# Redesigning a nanobody against a Streptomyces helicase associated domain protein

The target is a helicase associated domain protein from Streptomyces, possibly one domain of it.

Target sequence: MSLTHCPKTEKSHAEARKGGSPAFERGLAALAQYKARTGSVGPVSRSHIEVLPDGTQVRLGVFLSNSKSRRAKLSTDKLQQLAAVGLDWAS

Starting nanobody, numbered sequentially rather than by an antibody scheme: QVQLQESGGGLVQPGGSLRLSCAASGSIAGMIFMGWYRQPPGKQREWVATIDSKGNTMYADSVKGRFAISRDNAKNTVYLQMNDLKPEDTAVYYCNAFRRGRFSWGQGTQVTVSS

Here is the predicted structure of the unmutated complex.
């Protein structure tokens, strides 16, 4: 088991998948849930974990940090979805 | 973009029950989740309950055990059963749906709990 490395690396998968990657979908769902619960898309602690209704634990803070730092590599569709939830850096 | 319309609000005495409905203009089967929110007088909108596409639910602590969210995909409707209502439950109740980065909101239905 490989948790000796930084858990926030997105290198795990999904980036190459067309539009509907499971990791992106979970991150987007977690962000939307966070906004709905709190009224805001930020600030979100980098260590924050958002639990979805099915029990899935999403590292939302890591998802947001990685998405922002790599935004130039995100598809237009993914950027539009992030912007629609309210992330100003995605527009 | 789906349109949502709430109904079932009204005036009820403390301890009473109401069932809110949220009818969608299209299929809700593709919604990642749907939920209920409320805006008490003079306060910010607050989350009440969420149901995902598989029927898993979450509730705000203030309503756990009293409120139940459910969905009927055949009728494209989400419900909020509210039992043991209290004056602090007085609010405009909104439903929403989330899909592909966008929320759709209903117009709201007023619930007033007062003797």
């Amino acid at each position: 088991m490989s948790l000796t490395h930084c858990p926030k690396t997105e290198k795990s998968h999904a980036e190459a998948r067309k539009g509907g990657s499971p990791a992106f979908e979970r991150g987007l769902a977690a962000l939307a849930q966070y906004k709905a619960r709190t009224g805001s898309v930020g600030p979100v602690s980098r260590s924050h974990i958002e639990v979805l209704p099915d029990g899935t634990q999403v590292r939302l803070g890591v998802f947001l940090s990685n998405s922002k730092s790599r935004r130039a590599k995100l598809s237009t569709d993914k950027l539009q979805q992030l912007a629609a939830v309210g992330l100003d850096w995605a527009s | 973009q789906v349109q949502l319309q709430e109904s079932g609000g009204g005036l009820v005495q403390p301890g009473g029950s109401l069932r809110l409905s949220c009818a969608a203009s299209g299929s809700i089967a593709g919604m990642i989740f749907m939920g209920w929110y409320r805006q008490p007088p003079g306060k910010q909108r607050e989350w009440v309950a969420t149901i995902d596409s598989k029927g898993n639910t979450m509730y705000a602590d203030s309503v756990k055990g009293r409120f139940a969210i459910s969905r009927d995909n055949a009728k494209n409707t989400v419900y909020l059963q509210m039992n043991d209502l209290k004056p602090e439950d007085t609010a405009v109740y909104y439903c929403n749906a989330f899909r592909r980065g966008r929320f759709s909101w209903g117009q709201g239905t007023q619930v007033t709990v007062s003797s």

All structures and outcomes here are computed rather than measured, with each effect on binding judged from the interface of a predicted complex.

## Mutant 1

Problem: What happens when the binder takes F33L in CDR1 and N56G in CDR2?

Solution: The calculation disfavors the mutant, so the starting design remains the parent sequence. Binder Phe33 rests against target Ala29, Ala32 and Gln33, and binder Asn56 against target Pro53 and Asp54. The mutant cannot be placed reliably, leaving the responsible swap unknown.

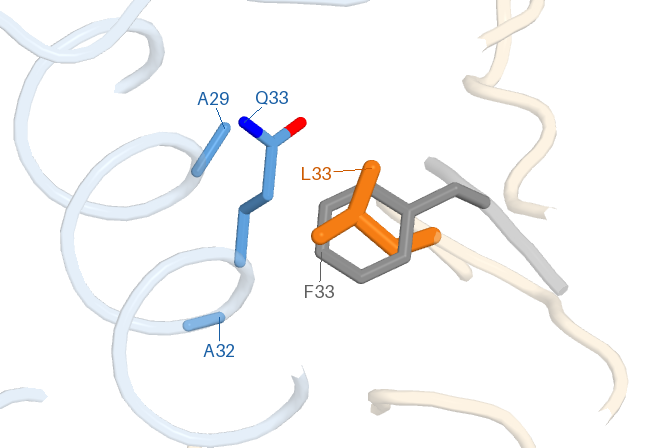
F33L, with the old side chain gray, the new one orange, and target Ala29, Ala32 and Gln33 blue. Each close-up shows one of several predicted models, with close polar atoms joined by dashes; the discussion ignores those that don't recur across predictions.

## Mutant 2

Problem: How does CDR3 respond to F98K and F103L?

Solution: The pair is strongly disfavored and dropped. Binder Phe98 covers target Leu28, Ala32 and Val85, while binder Phe103 covers target Ala32 and Ala36. No trustworthy pose emerges, but a charged lysine and a smaller leucine plausibly suit this nonpolar helical surface less well.

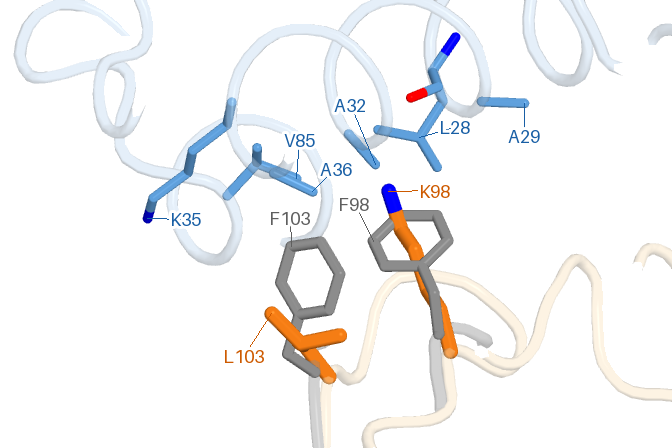
F98K and F103L, laid onto the earlier pose, near target Leu28, Ala32, Ala36 and Val85.

## Mutant 3

Problem: What do the conservative swaps I32L and F98Y do?

Solution: They are favored by the calculation, and both enter the parent sequence. Binder Ile32 only grazes target Ala29, whereas Leu32 settles against it. Binder Tyr98 keeps target Ala32 but exchanges Leu28 and Val85 for Ala29. Closer packing around that alanine may explain the gain, though neither swap is tested alone.

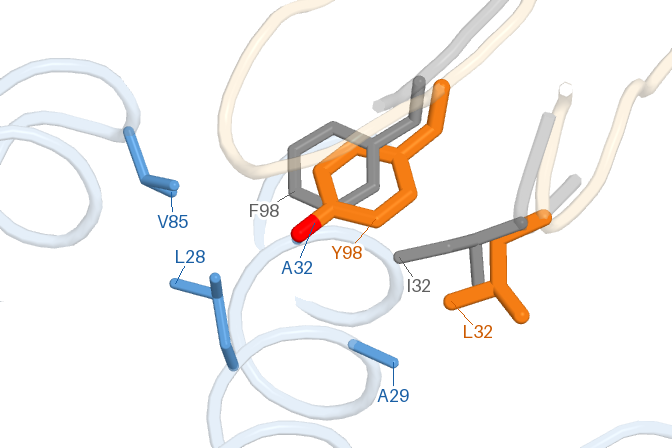
F98Y and I32L beside target Leu28, Ala29, Ala32 and Val85.

## Mutant 4

Problem: What follows from Y98F together with R100G?

Solution: The calculation heavily disfavors this mutant, and the parent sequence stands. Binder Arg100's salt bridge to target Asp77 vanishes, the pose shifts, and the ring at binder position 98 moves from target Ala29 and Ala32 to Leu28. Binder Asp52, Met58 and Arg102 also lose target Pro53, Leu52 and Ala84, respectively. The salt bridge may help hold the nanobody in register.

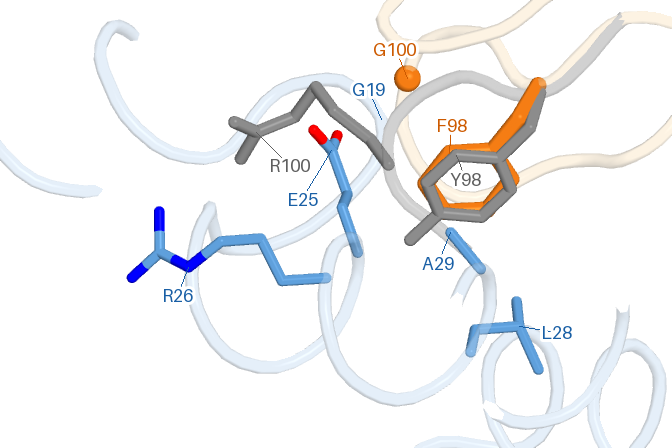
Y98F and R100G, with the old binder laid onto the new pose, near target Glu25, Leu28 and Ala29.

## Mutant 5

Problem: How does CDR1 fare with G30S and F33L?

Solution: This mutant is favored and becomes the parent sequence. Binder position 30 makes no lasting contact either way. Binder Leu33 keeps target Ala29 and trades Ala32 and Gln33 for Pro53, spanning helix and loop, which may be the benefit. F33L also appears in mutant 1, so that setback could reflect N56G or the different background.

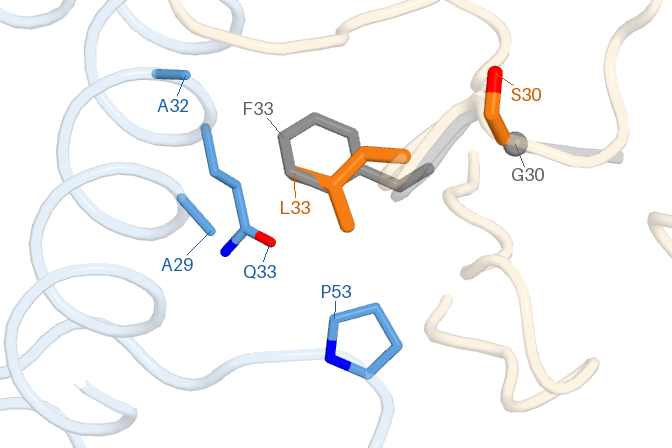
F33L and G30S with target Ala29, Ala32, Gln33 and Pro53.

## Mutant 6

Problem: On this new parent sequence, what do Y98F and R100G do?

Solution: Again they are strongly disfavored, and neither is kept. Binder Phe98 reaches target Leu28, Ala32 and Val85, where Tyr98 meets only Ala32. However, binder Gly100 loses the salt bridge to target Asp77 and merely brushes Gln81, and binder Met58 leaves target Leu52. Since the ring gains contacts, the missing arginine is the likelier cause.

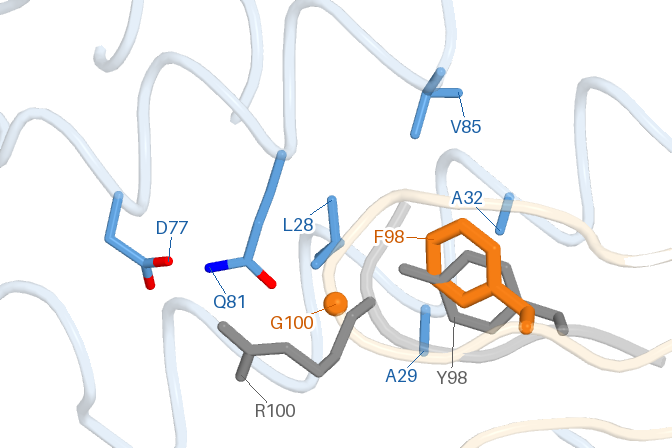
Y98F and R100G with target Leu28, Ala32, Asp77, Gln81 and Val85.

## Mutant 7

Problem: What is the effect of R100Y and G101V?

Solution: The calculation disfavors them by a wide margin, leaving the parent sequence unchanged. Binder Tyr100 hydrogen-bonds to target Gln81 but cannot replace the charge pairing with Asp77. Binder Val101 touches target Gln81 and Ala84, yet Gly101's backbone hydrogen bond to target Val85 is gone. Binder Leu33 gains target Gln33 as binder Phe103 loses target Ala36. The new contacts apparently do not repay the lost ones.

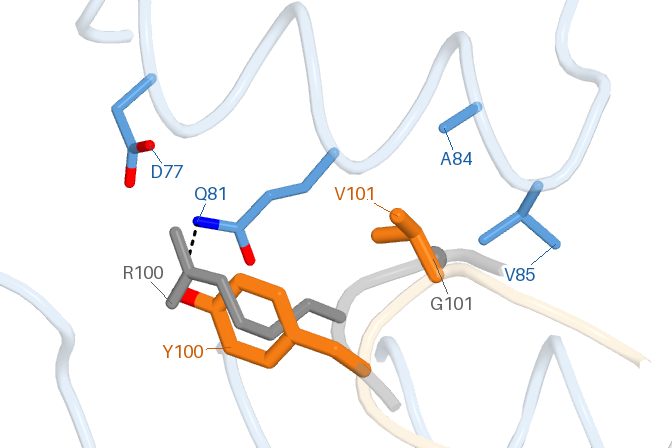
R100Y and G101V beside target Asp77, Gln81, Ala84 and Val85.

## Mutant 8

Problem: Where do L32F and N96S lead?

Solution: The mutant is sharply disfavored and set aside. Binder position 32 still meets target Ala29, and binder position 96 gives up only a faint touch on target Ala36. These local changes explain little, but binder Gly101 also loses its backbone bond to target Val85, suggesting an indirect disturbance of CDR3.

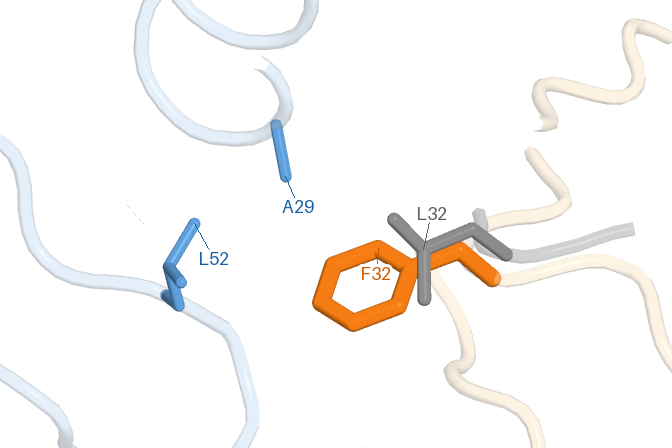
L32F with target Ala29 and Leu52.

## Mutant 9

Problem: How do T50L and R100H compare with the parent sequence?

Solution: They are greatly disfavored, so both are discarded. Binder His100, shorter than arginine and mostly neutral, holds neither target Asp77 nor Gln81. Binder position 50 moves from target Pro53 to Gln33, and binder Met58 loses target Val51 and Leu52. Either set of losses could contribute.

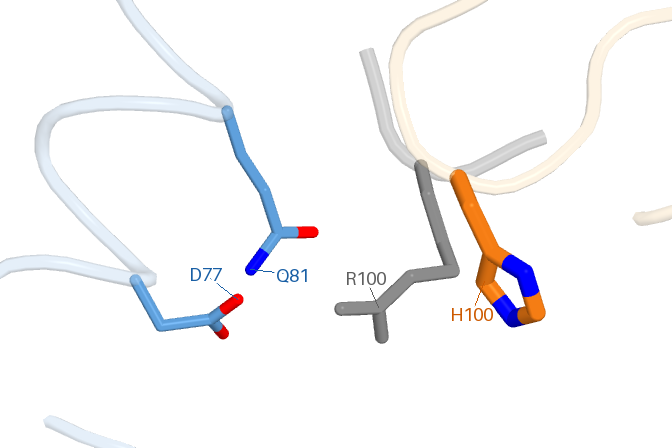
R100H with target Asp77 and Gln81.

## Mutant 10

Problem: What if L33F and D52F bring in two aromatic rings?

Solution: The calculation strongly disfavors the pair, and the parent sequence stays. Binder Leu33 and Asp52 both lean on target Pro53, with the aspartate near the like-charged target Asp54. Although the mutant removes that possible repulsion, it has no dependable pose. Crowding beside the proline is one guess.

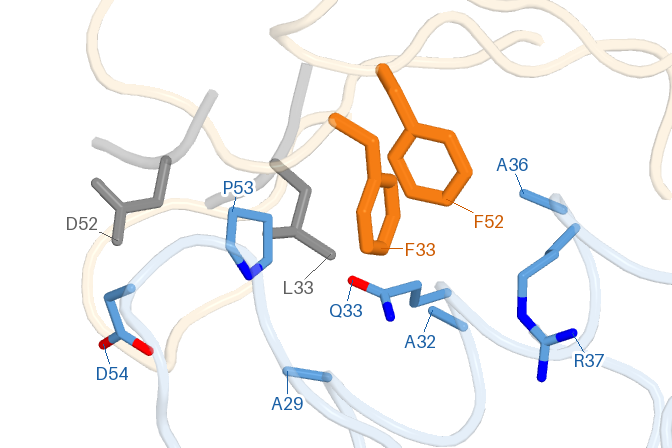
L33F and D52F with target Ala29, Gln33, Pro53 and Asp54.

## Mutant 11

Problem: What comes of L33Y with G101D?

Solution: Heavily disfavored, this mutant goes no further. In the parent sequence, binder Leu33 fits between target Ala29 and Pro53, and binder Gly101 bonds to the backbone of target Val85. Larger, more polar residues may fit these spots poorly, but the predicted placement is too uncertain to tell.

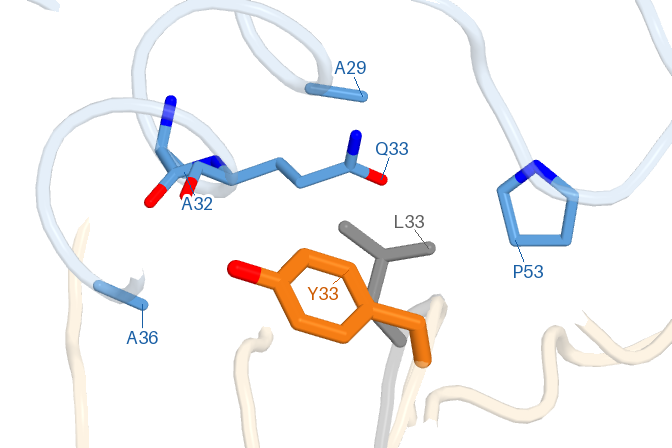
L33Y, laid onto the earlier pose, near target Ala29, Gln33 and Pro53.

## Mutant 12

Problem: How does the binder take T50P and Y98R?

Solution: The calculation disfavors them severely, and neither carries forward. Binder Thr50 contacts target Pro53 and binder Tyr98 contacts target Ala32, but the mutant yields no reliable arrangement. Proline may distort the nanobody's strand, while arginine, like the earlier lysine, would put charge on a nonpolar patch.

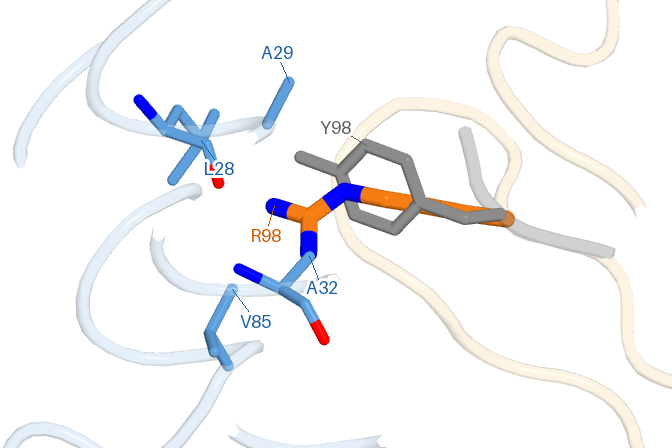
Y98R, laid onto the earlier pose, near target Leu28, Ala29, Ala32 and Val85.

## Mutant 13

Problem: What do N56Y and M58I do in CDR2?

Solution: They are disfavored, and the parent sequence holds. Binder Tyr56 keeps the same target neighbors, Pro53 and Asp54. Binder Met58 stretches across target Val51, Leu52 and Pro53, whereas Ile58 meets only Pro53, perhaps because it is shorter and branched. Elsewhere, binder Leu33 picks up target Gln33 and binder Phe103 leaves target Ala36.

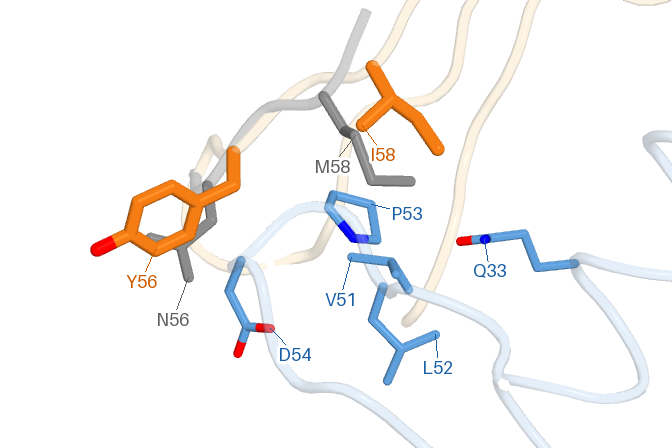
M58I and N56Y beside target Val51, Leu52, Pro53 and Asp54.

## Mutant 14

Problem: And if M58I comes with D52N instead?

Solution: The calculation disfavors this pairing too, so it is dropped. Binder Asn52 keeps target Pro53 without a like charge beside target Asp54, but binder Ile58 again misses target Leu52. Binder Leu33 gains target Gln33, and binder Tyr98 and Phe103 gain target Val85. Against that, binder Gly101 loses its backbone bond and Phe103 loses target Ala36. The losses seem to outweigh any electrostatic relief.

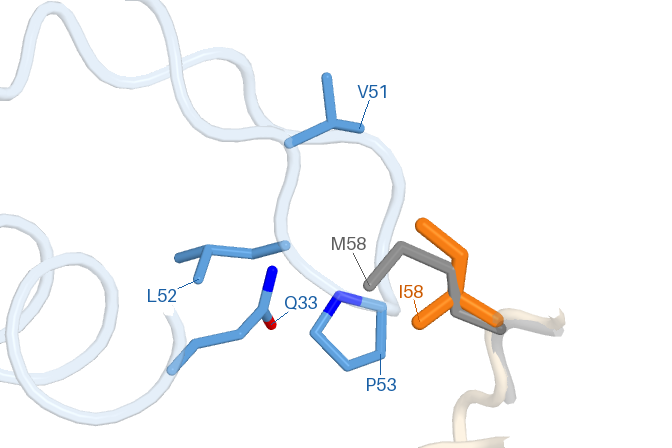
M58I with target Gln33, Val51, Leu52 and Pro53.

## Mutant 15

Problem: What results from T57Q and Y98L?

Solution: The mutant is disfavored and not adopted. Before and after, binder position 57 skims target Pro53 and binder position 98 sits against target Ala32. The contacts do not explain this result.

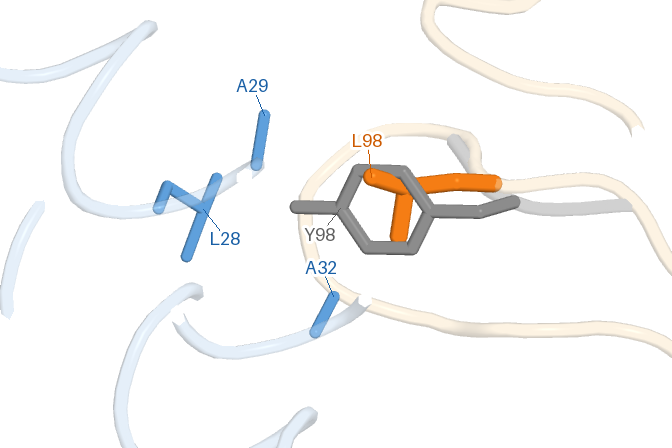
Y98L with target Leu28, Ala29 and Ala32.

## Mutant 16

Problem: How do S53R and Y98F fare together?

Solution: The calculation strongly favors them, and both are kept. Binder Ser53 has no stable partner, but Arg53 forms a salt bridge with target Glu25. Binder Phe98 adds target Leu28 and Val85 to Ala32. Binder Leu33 also gains target Gln33, and binder Asp52 no longer lies close to target Asp54. Both charge pairing and broader packing may contribute. Unlike the earlier Y98F mutants, this one retains binder Arg100.

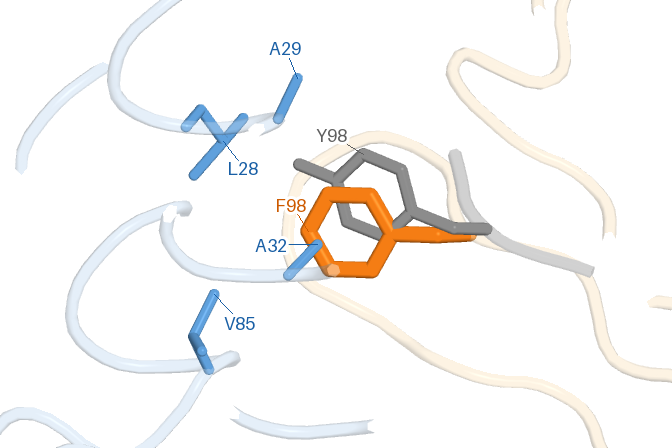
Y98F with target Leu28, Ala29, Ala32 and Val85.

## What this target wants from a binder

Mutant 16 is the best design overall, strongly favored over the start in predicted binding. It carries G30S, I32L, F33L and S53R, with position 98 back at phenylalanine.

Final sequence: QVQLQESGGGLVQPGGSLRLSCAASGSIASMLLMGWYRQPPGKQREWVATIDRKGNTMYADSVKGRFAISRDNAKNTVYLQMNDLKPEDTAVYYCNAFRRGRFSWGQGTQVTVSS

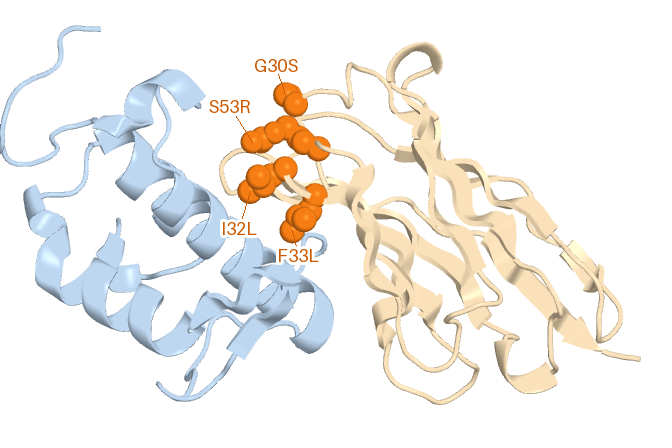
The final complex, with the target pale blue, the binder pale orange and side chains that differ from the start as orange spheres.

Because every mutant combines two swaps, preferences at single positions are inferences. The predictions favor a nonpolar center, with binder Phe98 and Phe103 covering the helical patch of target Leu28, Ala32, Ala36 and Val85. Leucines at binder positions 32 and 33 meet target Ala29, and the long, flexible binder Met58 lies along target Val51, Leu52 and Pro53.

Around that center, they favor long, positive side chains facing acids: binder Arg100 with target Asp77, and binder Arg53 with target Glu25. Glycine appears to suit binder position 101, whose backbone bonds to target Val85.

The predictions argue against replacing binder Arg100 or Gly101, shortening Met58 to isoleucine, putting a positive charge or leucine at position 98, or exchanging the CDR1 leucines for aromatic rings. In these models, new contacts do not rescue a mutant that gives up the salt bridge to target Asp77 or the backbone bond to target Val85.